Interviewer: The target is the UPF0298 protein SUB0431 from Streptococcus uberis, and the binder is a nanobody, numbered sequentially rather than by an antibody scheme.

Target sequence: MFEKQKRVGLVVYLYYNRDARKVHKYGDVYYHSKKGRYLVMYVNQNDLEEKMKELQKLKFVKEAVASAFDEIDHQFVGNLHREAN

Starting nanobody: QVQLVESGGGLVQAGGSLRLSCAASGFTVSRADNAWYRQAPGKQRELVAAIVVIGGTGYADFVKGRFTISRGNAKNTVYLQMNSLSVEDTAVYYCATVYADSSYRLKTYWGQGTQVTVSS

Structure prediction before any mutation:
Amino acid sequence: MFEKQKRVGLVVYLYYNRDARKVHKYGDVYYHSKKGRYLVMYVNQNDLEEKMKELQKLKFVKEAVASAFDEIDHQFVGNLHREAN
Amino acid sequence: QVQLVESGGGLVQAGGSLRLSCAASGFTVSRADNAWYRQAPGKQRELVAAIVVIGGTGYADFVKGRFTISRGNAKNTVYLQMNSLSVEDTAVYYCATVYADSSYRLKTYWGQGTQVTVSS
Repeated sequence: MFEKQKRVGLVVYLYYNRDARKVHKYGDVYYHSKKGRYLVMYVNQNDLEEKMKELQKLKFVKEAVASAFDEIDHQFVGNLHREAN
Repeated sequence: QVQLVESGGGLVQAGGSLRLSCAASGFTVSRADNAWYRQAPGKQRELVAAIVVIGGTGYADFVKGRFTISRGNAKNTVYLQMNSLSVEDTAVYYCATVYADSSYRLKTYWGQGTQVTVSS
């Protein structure tokens, strides 16, 4: 039995939406907010440091921010509702 | 250094309202997950409300629409508006932040807490 790895959300802010396609090679992108100019992807917790270092070096990436919203969702007596942007 | 300072607690009559504030330093509130927890005497600390990096919010079932979590980005502060308070809401309320600092590890940071007391 393989134990599931903890997932961490990674919010990747861009200077321009047109660069979003370039982020896909760094992981599985699940959401793109054109209004916010950011992408959301999930990475394994063990990969977080490497992925953030890679993304922070990219000229088209404004900022990469980690979020534990999956972990927070597990702490509620109900479903945490994520809003689309 | 990540620092969280709660304020706005106090004594209020049942049916009343309070607004809790959590002033943050060492990070930007819109770039972290933020939450309010509470702990009543003899009980375990429990999650009340959360707001995640992208702005999604969630609430515990006992909130029942009475509380609202929000951010004041200009003041780098997280708020909890509490309405229709009852004696069962009496607890110490803690602000918490989940944030990845320069080490790129997510950590939970806690404030010192603010007492909320609801009298009947």

What is the site like?

Designer: It spans strands, flanking helices and nearby loops. All structures and outcomes here are computed, not measured. In CDR1, binder Arg31 forms a salt bridge with target Glu63, and binder Asp33 hydrogen-bonds to target Ser67 and the Ala68 backbone. CDR2 covers hydrophobic target residues including Val11, Phe69 and Phe76, while CDR3 lies against target Met52 and the patch around Val8 and Ala66.

Interviewer: What does Y59V do?

Designer: Binder Tyr59, in CDR2, only grazes target Phe76. The variant is predicted to bind more weakly, so the starting design remains the current lead. Valine grazes the same ring, while binder Arg31 loses its packing with target Tyr13 and Val65. The local contacts don't explain the loss.

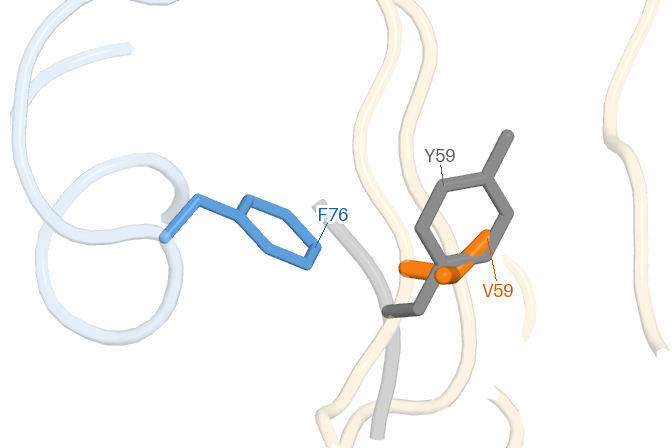
Y59V beside target Phe76, with the old side chain gray, the new one orange and target residues blue. In every panel, a dashed line is a polar contact in that particular model; only those that persist from model to model count as bonds in the text.

Interviewer: What about G56Y/Y59V/L106Y?

Designer: Binder Gly56 has no stable contact, Tyr59 skims target Phe76, and binder Leu106, in CDR3, rests on target Val8 and Ala66 through Ala68. The combination ranks lower and is dropped. Tyr56 reaches target Phe69, Phe76 and Leu80, Val59 has no lasting partner, and Tyr106 adds hydrogen bonds to the target backbone. However, the nanobody shifts, and its Leu47 and Ala50 leave target Phe76. The added rings may fit only at the expense of existing packing.

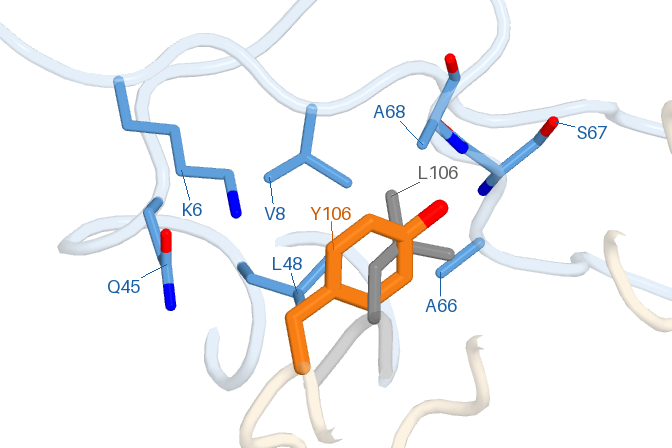
L106Y among target Val8, Leu48, Ala66, Ser67 and Ala68.

Interviewer: How does R31M/Y59L/A100F fare?

Designer: Besides its salt bridge, binder Arg31 lies against target Tyr13 and Val65. Binder Tyr59 and Ala100 just reach target Phe76 and Ala66, respectively. This is a predicted loss, and the current lead stays. Met31 keeps only target Tyr13, Leu59 makes a backbone hydrogen bond with target Val77, and Phe100 covers the target's Val8 patch in a shifted pose. Losing the charge pair or adding bulk could be responsible.

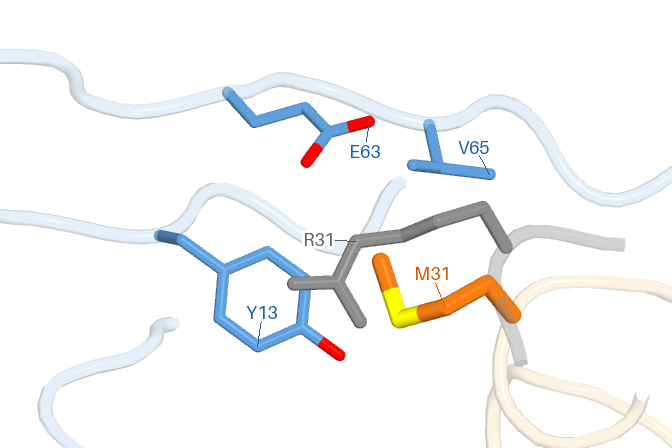
R31M near target Tyr13, Glu63 and Val65.

Interviewer: And V52L/G58A/Y104G?

Designer: Binder Val52 contacts target Phe69, Gly58 brushes target Phe76 and Leu80, and binder Tyr104 lies along the target helix at Glu49, Met52 and Lys53. Computed binding goes down, so none is kept. Leu52 meets target Ile72 and Leu80, and Ala58 meets target Phe76, but Gly104 hardly reaches the helix. Removing that broad aromatic surface is a plausible cause, though it isn't isolated.

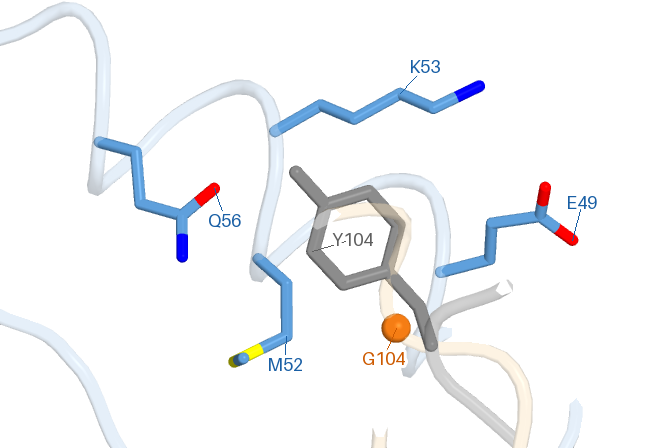
Y104G beside target Glu49, Met52, Lys53 and Gln56.

Interviewer: What happens with A50I?

Designer: Binder Ala50, in CDR2, sits against target Phe76. The substitution is expected to hurt, and alanine stays. Isoleucine adds target Phe69, but binder Arg31, Asp33 and Leu47 lose packing with target Glu63, Ile72 and Gln75, respectively. A larger, branched side chain may disturb how the rest of the interface settles.

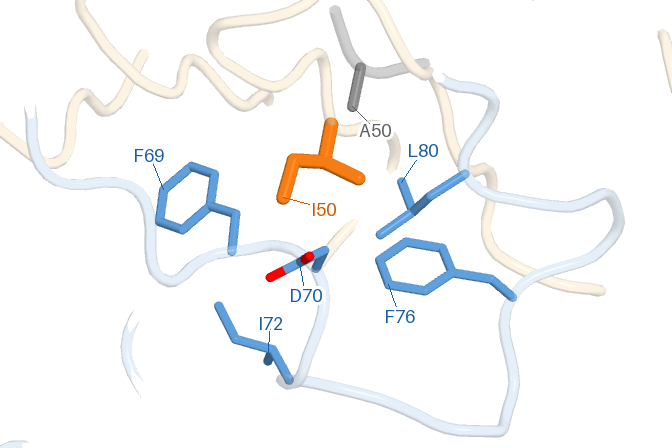
A50I among target Phe69, Ile72, Phe76 and Leu80.

Interviewer: What about V52I?

Designer: Binder Val52 leans on target Phe69. The variant ranks about level and is not adopted. Isoleucine also reaches target Leu80, and binder Thr57 gains a backbone hydrogen bond with target His81, while binder Arg31 slips off target Tyr13 and Val65. These changes may cancel out.

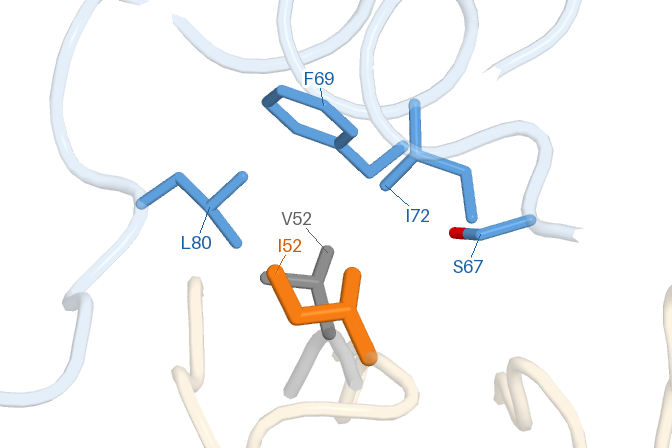
V52I near target Phe69, Ile72 and Leu80.

Interviewer: And S103R, in CDR3?

Designer: Binder Ser103 makes glancing contact with target Glu49. Predicted binding is essentially unchanged, so serine stays. Arginine is just as peripheral and forms no salt bridge, suggesting that an opposite charge nearby offers little unless the groups actually pair.

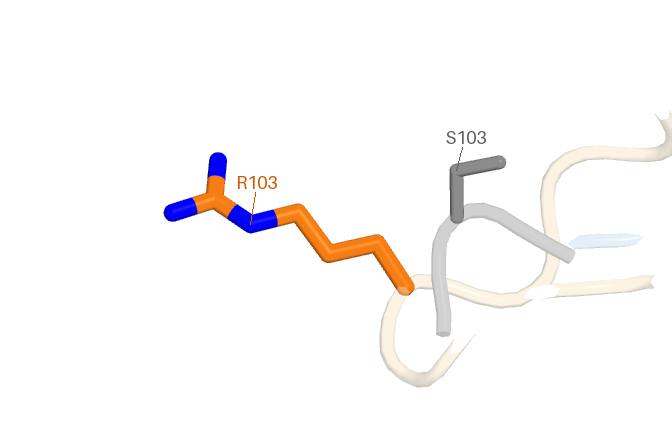
S103R, with no target residue close enough to be drawn.

Interviewer: How does Y59V/A100S compare?

Designer: Binder Tyr59 skims target Phe76, and binder Ala100, in CDR3, skims target Ala66. The pair ranks alongside the current lead without replacing it. Val59 stays marginal, and Ser100 lightly touches target Met52 as well as Ala66. Since Y59V alone is a predicted loss, serine seems to compensate, although such faint contacts don't show how.

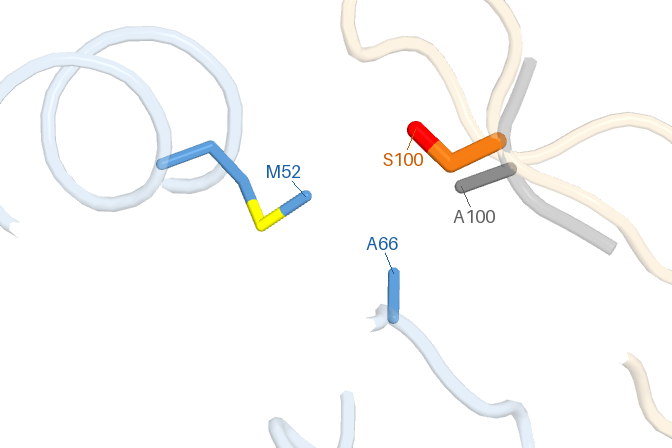
A100S beside target Met52 and Ala66.

Interviewer: What does G56A/A100S do?

Designer: Binder Gly56, in CDR2, has no regular partner, and Ala100 just reaches target Ala66. This variant is predicted to bind more tightly and becomes the current lead. Ala56 rests against target Arg82, and Ser100 brushes target Met52 and Ala66. Binder Thr57 gains the backbone hydrogen bond with target His81, and binder Val52 adds target Ile72, with nothing lost elsewhere. Alanine is less flexible than glycine and may steady CDR2 against the target loop, but this variant doesn't separate the substitutions.

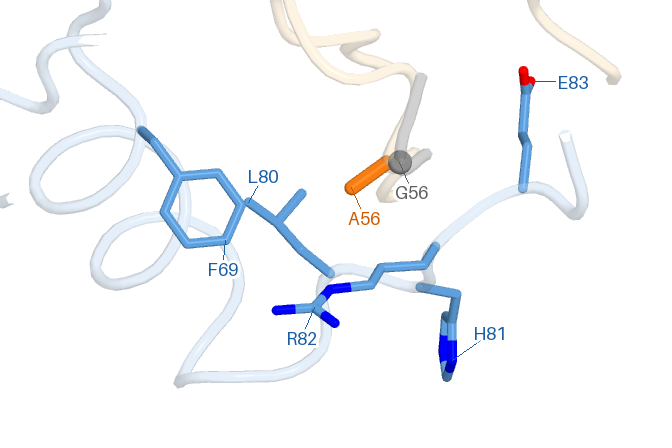
G56A near target Phe69, Leu80, His81 and Arg82.

Interviewer: From there, what about I54V?

Designer: Binder Ile54 nestles against target Val11 and Tyr38. Computed binding holds steady, and isoleucine is retained. Valine keeps both partners, so the extra carbon appears to matter little.

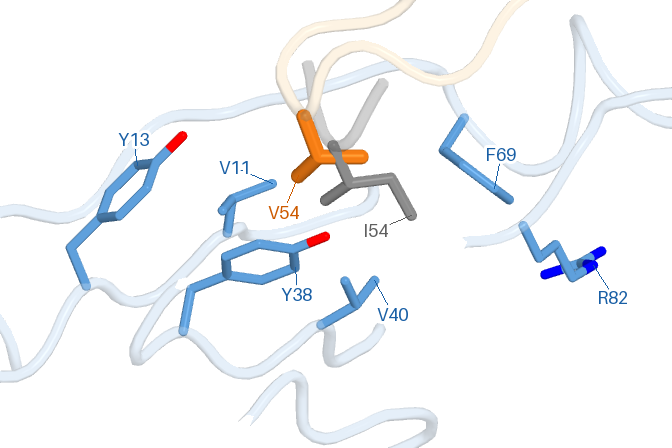
I54V among target Val11, Tyr13, Tyr38 and Val40.

Interviewer: And V52T/G55N/T57Q?

Designer: Binder Val52 contacts target Phe69 and Ile72. Binder Gly55 grazes target His81, whose backbone pairs with binder Thr57. The variant ranks about the same and is set aside. Thr52 keeps only target Phe69, Asn55 remains peripheral, and Gln57 preserves the hydrogen bond, probably because that bond uses only main-chain atoms.

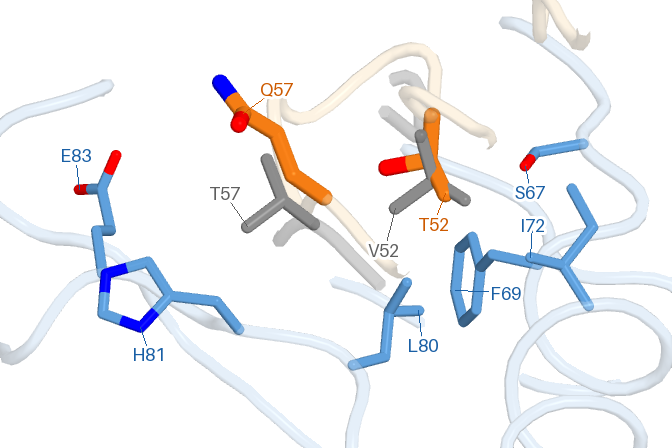
V52T and T57Q near target Phe69, Ile72, Leu80 and His81.

Interviewer: What happens with V52F/L106D?

Designer: Binder Val52 sits on target Phe69 and Ile72, and binder Leu106 covers target Val8 and Ala66 through Ala68. The predicted loss is large, and the current lead stays. No reliable binding arrangement emerges, so new contacts can't be assigned. Aspartate would bring a charge onto a mostly nonpolar patch, and phenylalanine could crowd CDR2. Either or both may be responsible.

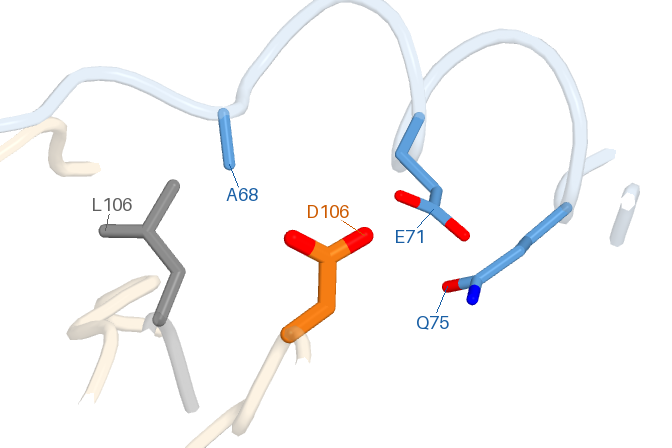
L106D, with the old binder laid onto the new pose, near target Ala68, Glu71 and Gln75.

Interviewer: How about V52E/A56N/S100Y?

Designer: Binder Val52 has those same hydrophobic partners, Ala56 meets target Arg82, and Ser100 skims target Met52 and Ala66. This variant ranks lower and is discarded. Glu52 forms a salt bridge with target Arg82, Asn56 hydrogen-bonds to the backbone of target Asn85, and Tyr100 covers the target's Val8 patch. Yet the pose moves, and binder Asp33 loses packing with target Ser67 and Ile72. Both variants with a ring at position 100 shift, hinting at crowding, though each carries other substitutions.

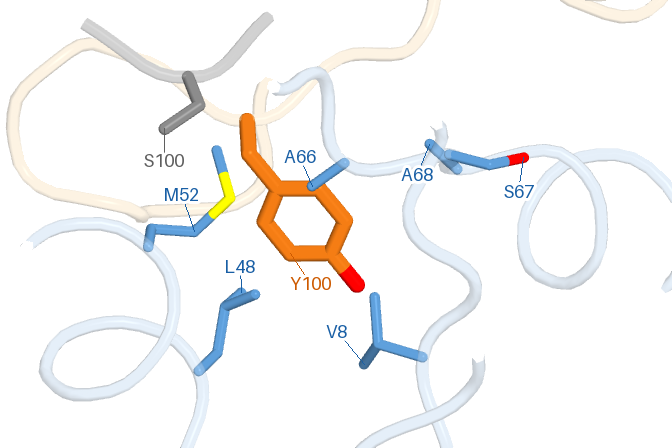
S100Y among target Val8, Leu48, Met52 and Ala66.

Interviewer: What does Y59L do alone?

Designer: Binder Tyr59 still sits at the fringe of target Phe76. There is a slight predicted gain, making this the current lead. Leucine touches the ring just as lightly, and no other contact changes, so the contacts offer no explanation.

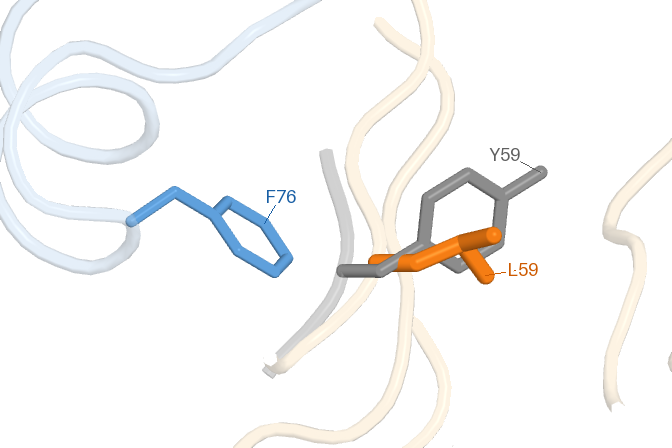
Y59L beside target Phe76.

Interviewer: And L59V/S102A?

Designer: Binder Leu59 brushes target Phe76, while binder Ser102, in CDR3, has no stable contact. Computed binding hardly moves, and neither substitution is kept. The new residues are equally peripheral. Elsewhere, contacts gained with target Met1 and Phe2 may offset packing lost at target Val11, Tyr13 and Arg82.

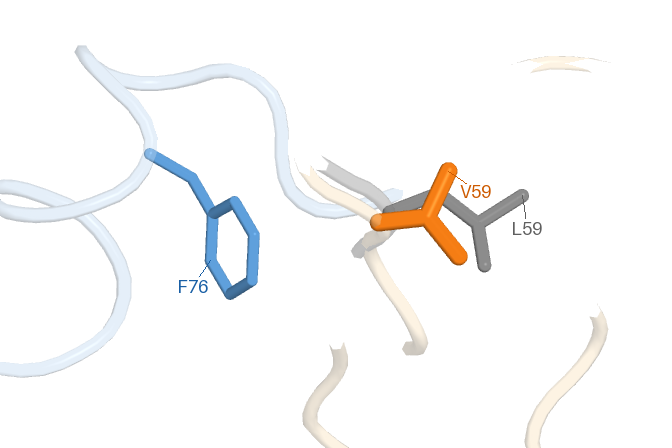
L59V next to target Phe76.

Interviewer: What about T57V?

Designer: Binder Thr57 pairs backbone to backbone with target His81. The substitution is expected to be neutral, so threonine stays. Valine maintains the pairing, as glutamine does, which suggests that the threonine hydroxyl is dispensable.

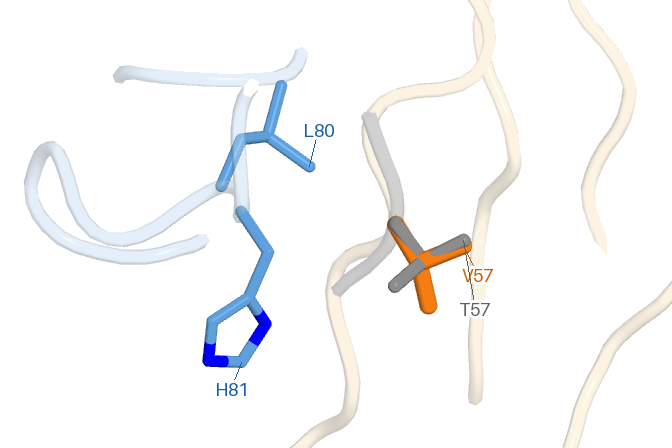
T57V beside target Leu80 and His81.

Interviewer: How does L59Y/S100A fare?

Designer: Binder Leu59 grazes target Phe76, and binder Ser100 grazes target Met52 and Ala66. The variant ranks about even with the current lead, which is retained. Both restored residues make only faint contact, and the links from binder Ala56 and Thr57 to target Arg82 and His81 disappear. Only G56A now distinguishes this sequence from the start, suggesting that Ala56 carries much of the earlier predicted gain, though those loop contacts can't fully explain it.

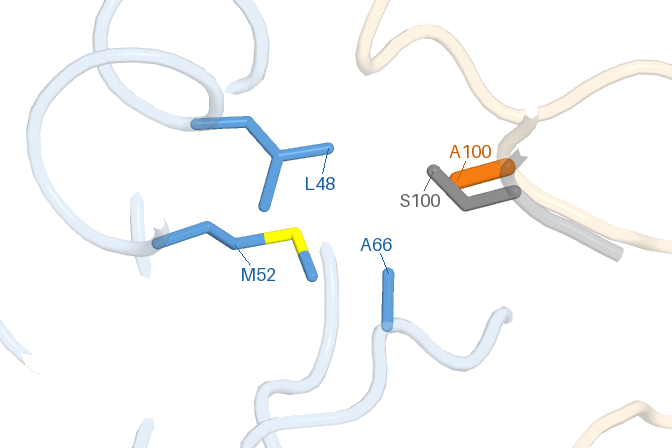
S100A near target Leu48, Met52 and Ala66.

Interviewer: What happens with T28K/L59V/Y99R?

Designer: Binder Thr28, in CDR1, and Tyr99, in CDR3, have no consistent partners, and Leu59 skims target Phe76. Computed binding goes up, and this becomes the current lead. Lys28 and Arg99 make no lasting contact either, Val59 remains marginal, and binder Val53 loses target Val65 and Ser67. The contacts don't account for the result. Added positive charge or altered loop shape might contribute, but no substitution can be singled out.

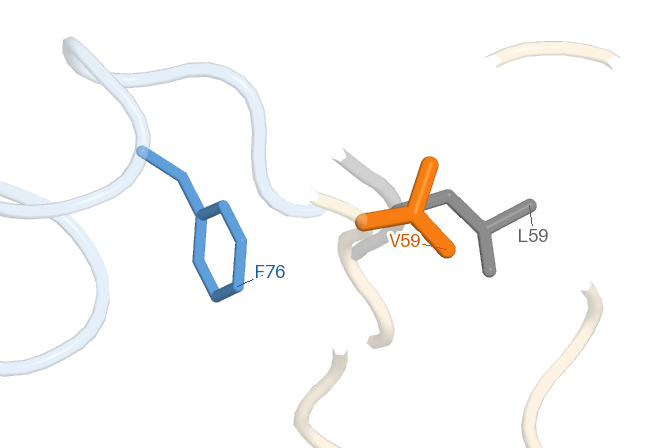
L59V beside target Phe76.

Interviewer: Which design is best overall?

Designer: That one, which carries T28K/G56A/Y59V/Y99R/A100S. It is predicted to bind far more tightly than the start, with moderate confidence in the modelled interface.

Final nanobody: QVQLVESGGGLVQAGGSLRLSCAASGFKVSRADNAWYRQAPGKQRELVAAIVVIGATGVADFVKGRFTISRGNAKNTVYLQMNSLSVEDTAVYYCATVRSDSSYRLKTYWGQGTQVTVSS

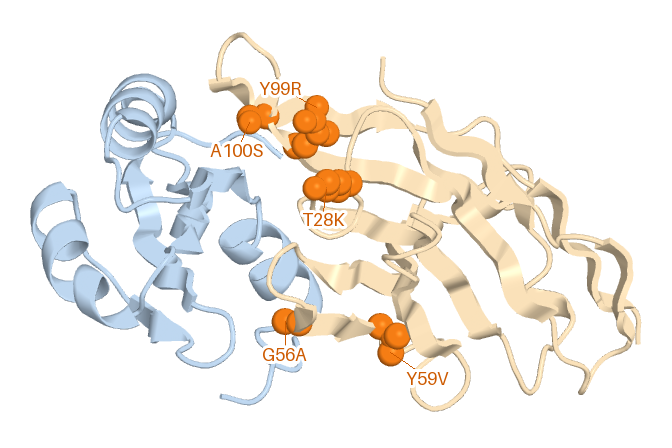
The whole final complex, with the target pale blue, the binder pale orange and side chains that differ from the start as orange spheres.

Interviewer: So what does this target want from a binder?

Designer: The predictions favor compact hydrophobic packing supported by polar anchors. In CDR1, they favor keeping Arg31 opposite target Glu63 and Asp33 hydrogen-bonded to target Ser67 and Ala68. Binder Leu47, Ala50 and Val52 cover the target's Phe69, Ile72 and Phe76 surface, while aliphatic residues at binder positions 53 and 54 meet target Val11. In CDR3, the best design retains aromatic Tyr104 against the target's Met52 helix and nonpolar Leu106 on its Val8 patch.

At the binder's edges, the predictions favor alanine at 56 and a small residue at 100. Position 57 accepts several side chains, apparently because it bonds through its backbone, and the preference at 59 depends on the surrounding sequence. Lys28 and Arg99 accompany a predicted gain without stable contact.

They disfavor isoleucine at 50 and, judging only from combined substitutions, removing Arg31 or Tyr104, putting a negative charge at 106, or adding rings at 52, 56, 100 or 106. New contacts appear to offer little when they displace the packing already in place.